# Designing an antibody against the sulfur carrier protein ThiS

How does an antibody grip a surface that offers mostly small side chains and bare backbone? That was the problem posed by this site on ThiS, a sulfur carrier protein from Bacteroidales. Its strands carried alanine, valine and isoleucine, its loops were dotted with glycine, and charged groups were scarce.

The target sequence was: MNITINDVPLTLPSGSMLSDALAAKEIKLSGIATALNGTVIPAGRRQSTPLSEGDKIVIIKAFYGG

The starting binder was an antibody Fv: VH: QVQLQQSGPGLVKPSQTLSLTCGISGDSITGSFTQWNWLRQSPSRGLEWLGRTYAGKGWENDYAVSMKSRITINPDTSRNQFSLQLNSVTPEDTAVYYCARFKFIEVGGGYEVDYVWGRGTLVTVSS VL: QSVLTQPPSASGTPGQRVTISCSGSSSNIGDNGVNWYQQVPGKPPKLLIYYDENRPSGVSDRFSGSKSGTSASLAISGLQSEDEADYYCEAEDSSTSDEVFGGGTKLTVL

In silico complex, binder last:
Amino acid sequence: MNITINDVPLTLPSGSMLSDALAAKEIKLSGIATALNGTVIPAGRRQSTPLSEGDKIVIIKAFYGG
Amino acid sequence: QVQLQQSGPGLVKPSQTLSLTCGISGDSITGSFTQWNWLRQSPSRGLEWLGRTYAGKGWENDYAVSMKSRITINPDTSRNQFSLQLNSVTPEDTAVYYCARFKFIEVGGGYEVDYVWGRGTLVTVSS
Amino acid sequence: QSVLTQPPSASGTPGQRVTISCSGSSSNIGDNGVNWYQQVPGKPPKLLIYYDENRPSGVSDRFSGSKSGTSASLAISGLQSEDEADYYCEAEDSSTSDEVFGGGTKLTVL
């Protein structure tokens, strides 16, 4: 299935979770927040939030080194 | 500008249900990038997060582990408000209760967090 | 008992830099961004710092946040009398989705 993270395309297996998308992009999880299709998803729900074709993920990342 | 207005009784007897409502003006409860929170603050326990509701594929709730057996948070889209019910209260539930909006705000091609808290409502649990 | 540990008090004189620490665990501060709040007596908490180091619009650059491992720090430079307030840290716990708070630090400006 095809999704986006911050408007960048990513292809994942059917049945992937939000946490799988973050792992595929090698995103460090410390200090980030995520939204799926405009819904803020708590970190504790990332492993149980399923993805679907055309889903849009937005990641808010803390500044490192200013 | 969003404003949060809380209402509900300031005095509740032990073993009863504490009920509060948070009215929202200047924003929609169904708005994207938004979580609606209840929190409380007491001298003995400090600040405590109680739970949240937010619109996902349906309405979703997360409740603090310590509260989940007694707490319900309900959105009411027709009235643009959300409520807190806390069952079986004891004097240890005496606190100032806050509702709050956590939101991602789009700024200059990125996102910023906006977290607006209501004024708070003192609820006393006493015989 | 608060989940995150803060010193109960801190103090400084006008113009000084003070820091307030916040200690947690791998499942909260280690995994997730730390938020900081200022609370002036009689008012609700106000967000100062979100996700470790970011300031909302309207917050002075005298406030800065940092994190190392499972510990976070709020720094206040150029200390002013209006900075006298309670300060709280907060993070999500990734194992529960709970938001967890520190016990608060009362800052006194001497």

All structures here were generated by a model, and every effect on binding was predicted from them rather than measured. Residues are numbered sequentially along each chain, and heavy-chain and light-chain always refer to the binder. Each trial was made on the current lead, initially the starting Fv.

## 1. Heavy-chain S32R

The CDR-H1 substitution S32R was predicted to leave binding essentially as it was. Heavy-chain Ser32 had rested against target Gly38. Arginine kept that contact and added a hydrogen bond to the backbone of target Asn37. Perhaps restraining so flexible a side chain offset the new bond. The substitution was not kept.

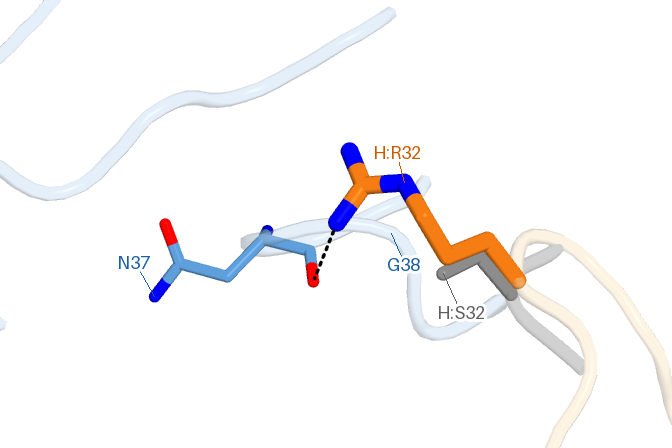
Heavy-chain S32R beside target Asn37 and Gly38, with the old side chain gray, the new one orange and target residues blue. Here and below, any dashes link polar atoms that lie close in one sampled model; the text counts only contacts that most of the models share.

## 2. Light-chain S97P

With light-chain S97P, predicted binding held steady. This CDR-L3 serine had grazed target Pro42, Gly44 and Arg45, whereas proline made no lasting contact. Packing shifted elsewhere too, with heavy-chain Phe33 trading target Val58 for Val40. The serine apparently contributed little, but it stayed.

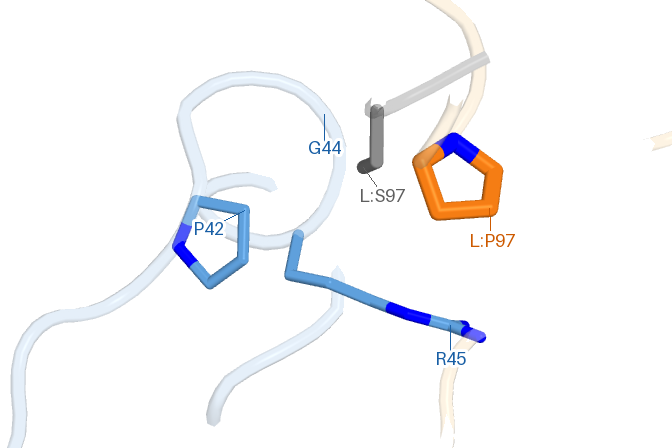
Light-chain S97P with target Pro42, Gly44 and Arg45.

## 3. Light-chain S94N

Modelled binding after light-chain S94N was on par with that of the current lead. Serine and asparagine alike only brushed target Ala43 and Gly44 from CDR-L3, which suggested a permissive position at the rim. The current lead stood.

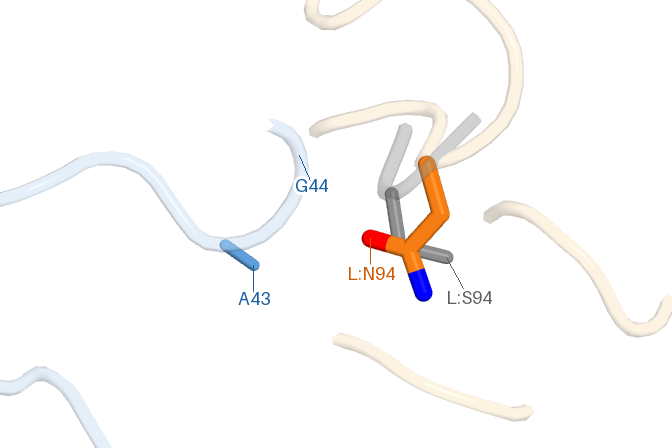
Light-chain S94N with target Ala43 and Gly44.

## 4. Light-chain E92I

The CDR-L3 substitution E92I was predicted to weaken binding. Light-chain Glu92 had lain against target Pro42 and Ala43 and hydrogen-bonded to the backbone of Ala43 and Gly44. These began a helix, where exposed amide groups typically welcome a carboxylate. Isoleucine cannot accept hydrogen bonds, a likely explanation, although the variant could not be placed reliably on the target. Glutamate stayed.

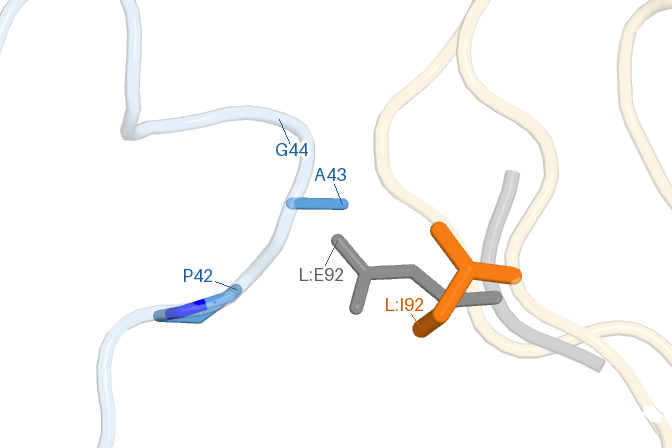
Light-chain E92I laid onto the earlier design's pose, with target Pro42, Ala43 and Gly44.

## 5. Light-chain D31Y

With light-chain D31Y, computed binding was about the same. The CDR-L1 aspartate had skimmed target Leu29, Ser30 and Gly31. Tyrosine formed a backbone-to-backbone hydrogen bond with that glycine, while heavy-chain Tyr54 lost its bond to target Arg45. Gain and loss may have balanced, and the substitution was dropped.

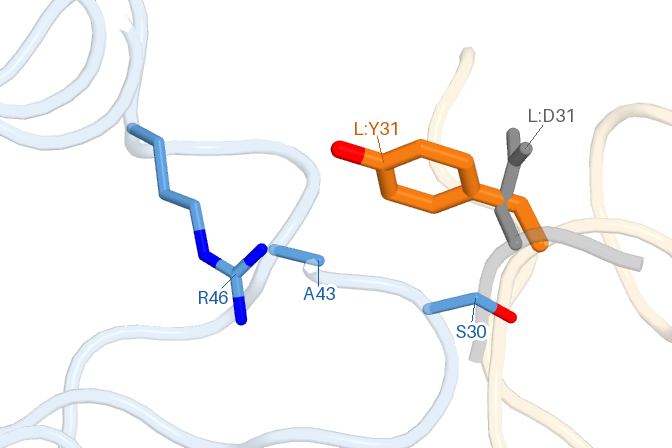
Light-chain D31Y with target Ser30, Ala43 and Arg46.

## 6. Light-chain D31N

Predicted binding after light-chain D31N matched that of the current lead. Asparagine skimmed the same target loop as aspartate had, so in this design the negative charge seemed dispensable. Nothing was carried forward.

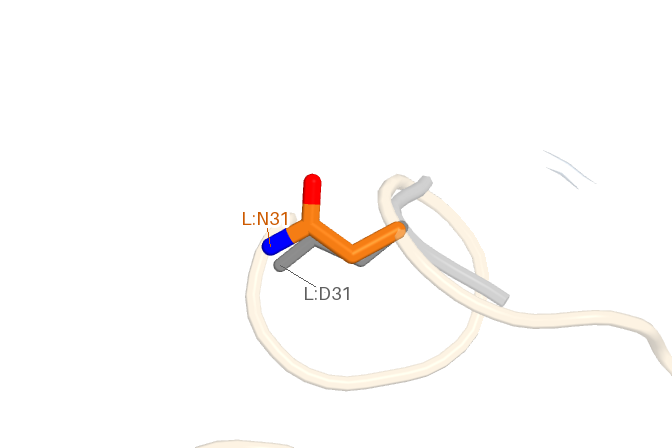
Light-chain D31N, with no target residue close enough to draw.

## 7. Light-chain G30E

The CDR-L1 substitution G30E was predicted to strengthen binding. Both glycine and glutamate used their backbone to hydrogen-bond with target Ser30, so the contacts did not explain the gain. One possibility was that replacing a flexible glycine steadied the binder's loop. This variant became the current lead.

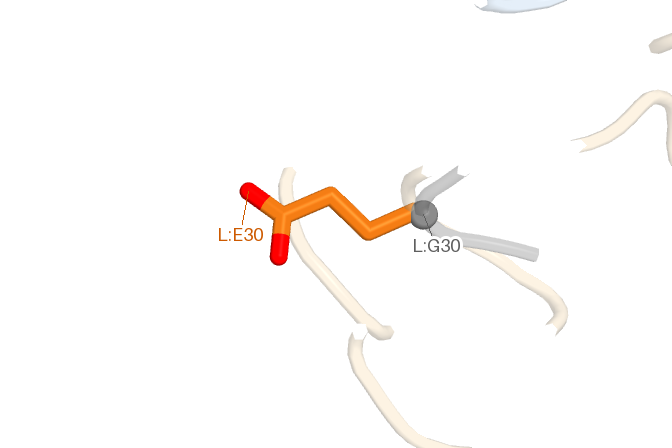
Light-chain G30E, with no target residue near enough to show.

## 8. Heavy-chain T34H

With heavy-chain T34H, modelled binding weakened. The CDR-H1 threonine had lightly touched target Val40, and histidine found no stable partner. Heavy-chain Tyr54 also lost its hydrogen bond to target Arg45, but that had happened without penalty in trials 3 and 5. The larger ring may instead have disturbed its own loop. Threonine was retained.

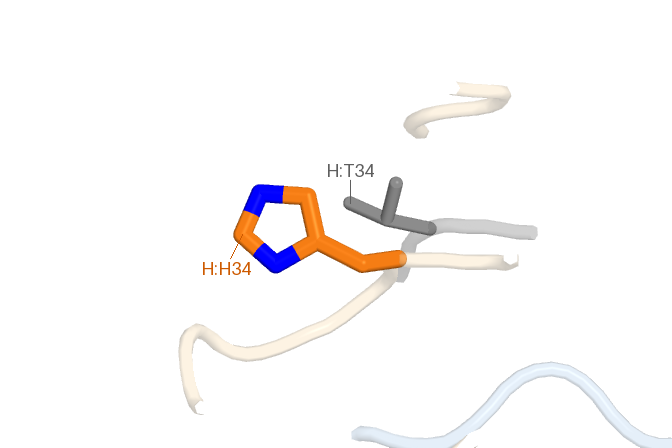
Heavy-chain T34H, with no target residue within drawing distance.

## 9. Light-chain N32V

Predicted binding after light-chain N32V was better than that of the current lead. The CDR-L1 asparagine had scarcely reached target Gly31 and Ala43. Valine settled against the alanine and made a backbone-to-backbone hydrogen bond with the glycine.

Elsewhere, light-chain Tyr51 gained contact with target Gly31 and Ile32, and heavy-chain Phe104 with target Thr34. A compact nonpolar side chain probably suited the alanine's methyl group and let the surfaces close together. N32V joined G30E in the current lead.

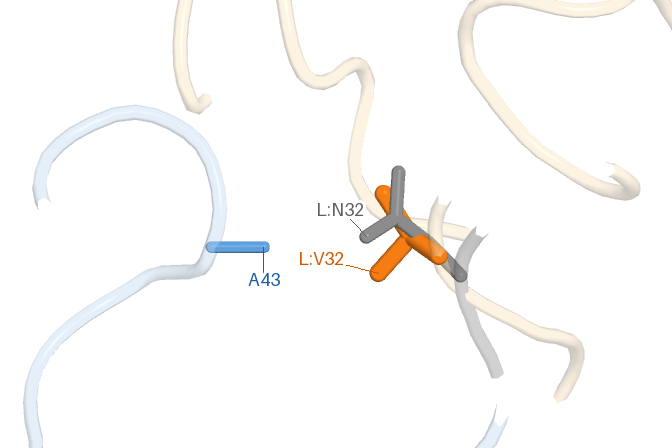
Light-chain N32V with target Ala43.

## 10. Heavy-chain Y54R and light-chain V32I

Together, Y54R in CDR-H2 and V32I in CDR-L1 were predicted to weaken binding greatly. Heavy-chain Tyr54 had leaned on target Thr39 and hydrogen-bonded to Arg45, while light-chain Val32 had fitted against target Ala43. No dependable pose emerged for the variant. The new arginine may have repelled target Arg45, or isoleucine may have crowded a snug spot, but neither substitution was tested alone. Both were discarded.

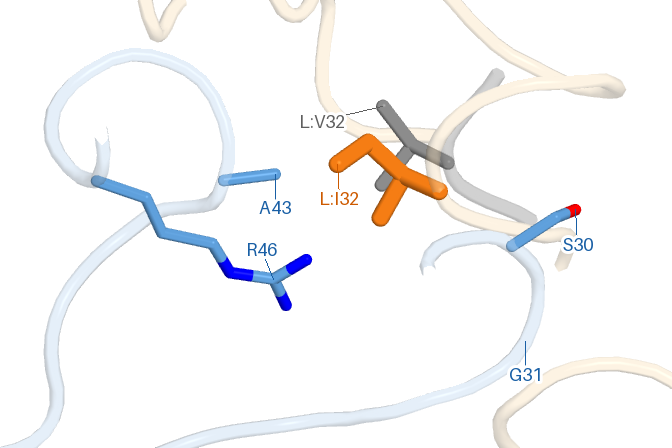
Light-chain V32I laid onto the earlier design's pose, with target Ser30, Gly31, Ala43 and Arg46.

## 11. Heavy-chain F104Y

With heavy-chain F104Y, predicted binding held steady. The CDR-H3 phenylalanine had covered target Ala33, Thr34, Ala35, Val40 and Ile60. Tyrosine let go of Thr34 and Ala35, but heavy-chain Phe33 reached target Val40 and Ile60, and heavy-chain Val107 met target Phe63. That redistribution may have compensated. Phenylalanine stayed.

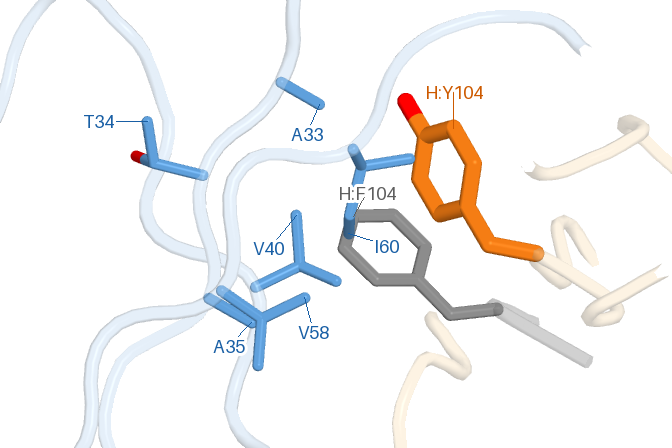
Heavy-chain F104Y with target Ala33, Thr34, Ala35, Val40, Val58 and Ile60.

## 12. Light-chain Y51D

Computed binding after light-chain Y51D was far worse than that of the current lead. The CDR-L2 tyrosine had lain across target Gly31, Ile32 and Ala33, a stretch suited to a broad ring. Aspartate presumably removed that cover and brought a charge to an uncharged surface, though the variant's position was too uncertain to confirm this. Tyrosine was kept.

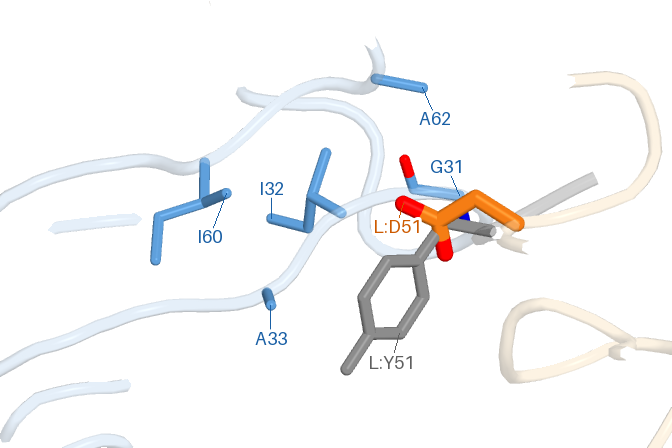
Light-chain Y51D with target Gly31, Ile32, Ala33, Ile60 and Ala62.

## 13. Heavy-chain F33M and light-chain S94Y

The pairing of F33M in CDR-H1 with S94Y in CDR-L3 was predicted to leave binding about the same. Methionine preserved phenylalanine's contacts with target Ala35 and Gly38, including the backbone hydrogen bond, and exchanged target Val58 for Val40 and Ile60. Light-chain Tyr94 pressed against target Ala43, where serine had only grazed Gly44.

New hydrogen bonds appeared elsewhere, but heavy-chain Phe104 and Tyr111 lost some packing. The individual effects could not be separated, and neither substitution was kept.

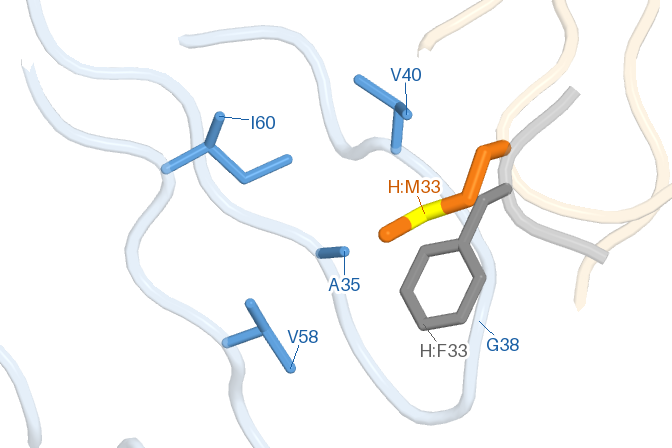
Heavy-chain F33M with target Ala35, Gly38, Val40, Val58 and Ile60.

## 14. Light-chain N54D

With light-chain N54D, predicted binding weakened. The CDR-L2 asparagine had brushed target Lys61, whereas aspartate sat against target Ala62. An acid near a lysine might have looked attractive, but no salt bridge appeared. The cost of stripping water from an unpaired charge may have been responsible. Asparagine remained.

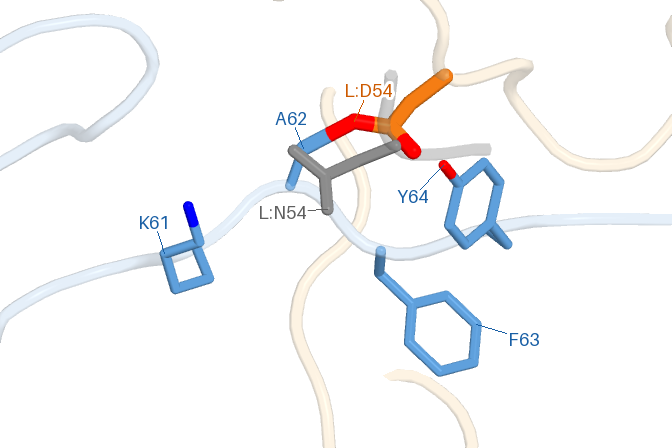
Light-chain N54D with target Lys61, Ala62, Phe63 and Tyr64.

## 15. Heavy-chain Y111W and light-chain S97T

Modelled binding after heavy-chain Y111W and light-chain S97T was far better than that of the current lead. In CDR-H3, tryptophan covered target Val58 and Ile60 as tyrosine had, but with a larger ring system. In CDR-L3, threonine nestled against target Pro42 and Gly44, which serine had merely grazed. Heavy-chain Phe104 also reached target Val58.

Hydrogen bonds were lost between heavy-chain Gln35 and target Val40, and between heavy-chain Ala55 and target Thr39. Better nonpolar packing plausibly outweighed them, although the credit belonged to the pair. Both substitutions were carried forward.

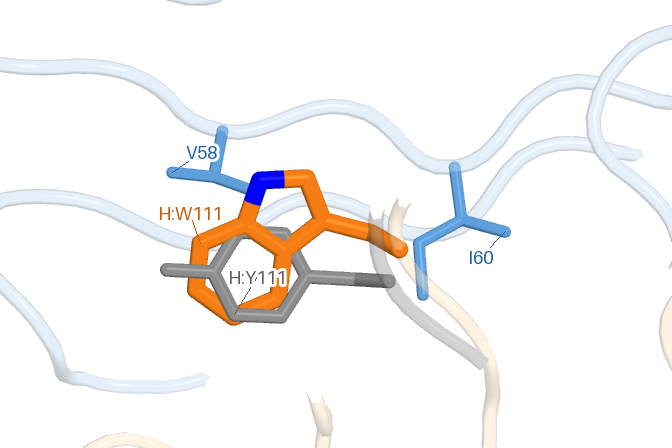
Heavy-chain Y111W with target Val58 and Ile60.

## 16. Light-chain D31N

The CDR-L1 substitution D31N was now predicted to weaken binding sharply. Either residue only skimmed target Leu29 and Ser30. Farther away, heavy-chain Phe33 lost target Val58 and heavy-chain Phe104 lost target Thr34 and Ala35, while contacts formed with target Gly38 and Val40. These shifts did not clearly explain so large a drop, and aspartate stayed. The same substitution had been neutral in trial 6, so its effect apparently depended on the surrounding design.

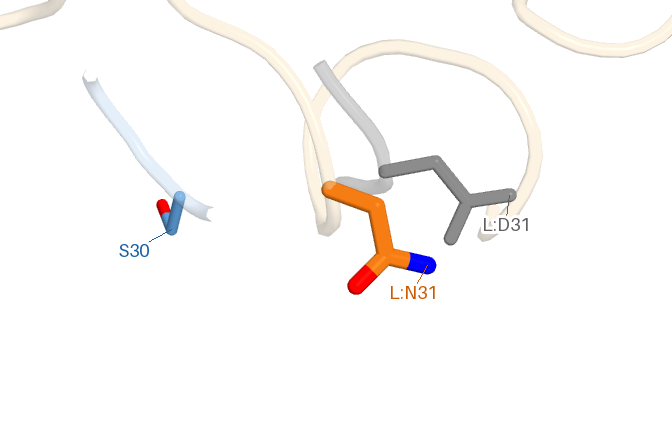
Light-chain D31N with target Ser30.

## What this target wanted from a binder

The best design came from trial 15 and carried heavy-chain Y111W with light-chain G30E, N32V and S97T. Its interface was modelled with confidence, and its predicted binding was far better than the starting Fv's.

Its sequence was: VH: QVQLQQSGPGLVKPSQTLSLTCGISGDSITGSFTQWNWLRQSPSRGLEWLGRTYAGKGWENDYAVSMKSRITINPDTSRNQFSLQLNSVTPEDTAVYYCARFKFIEVGGGWEVDYVWGRGTLVTVSS VL: QSVLTQPPSASGTPGQRVTISCSGSSSNIEDVGVNWYQQVPGKPPKLLIYYDENRPSGVSDRFSGSKSGTSASLAISGLQSEDEADYYCEAEDSSTTDEVFGGGTKLTVL

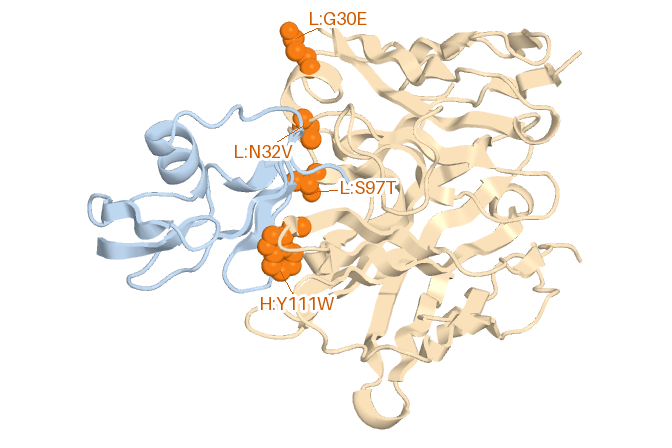
The whole final complex, with the target pale blue, the binder pale orange and side chains that differ from the start as orange spheres.

The predictions favored broad nonpolar cover over the target's strands. Heavy-chain Phe33, Phe104 and Trp111 shared the patch around target Ala35, Val58 and Ile60, and light-chain Tyr51 covered target Gly31 to Ala33. The heavy chain tolerated tyrosine at 104 and, within a paired substitution, methionine at 33. Beside the target's helix, the predictions favored small branched side chains: light-chain Val32 and, in combination with heavy-chain Trp111, light-chain Thr97.

The favored polar groups mostly had definite partners. Light-chain Glu92 met the backbone of target Ala43 and Gly44, heavy-chain Tyr54 and Asp62 held target Arg45, and light-chain Lys67 and the backbone of light-chain Glu30 engaged target Ser30.

The predictions argued against making light-chain 92 nonpolar, placing aspartate at light-chain 51 or 54, putting histidine at heavy-chain 34, or combining heavy-chain Arg54 with light-chain Ile32. In the final design they also favored keeping light-chain Asp31, however lightly it touched the target.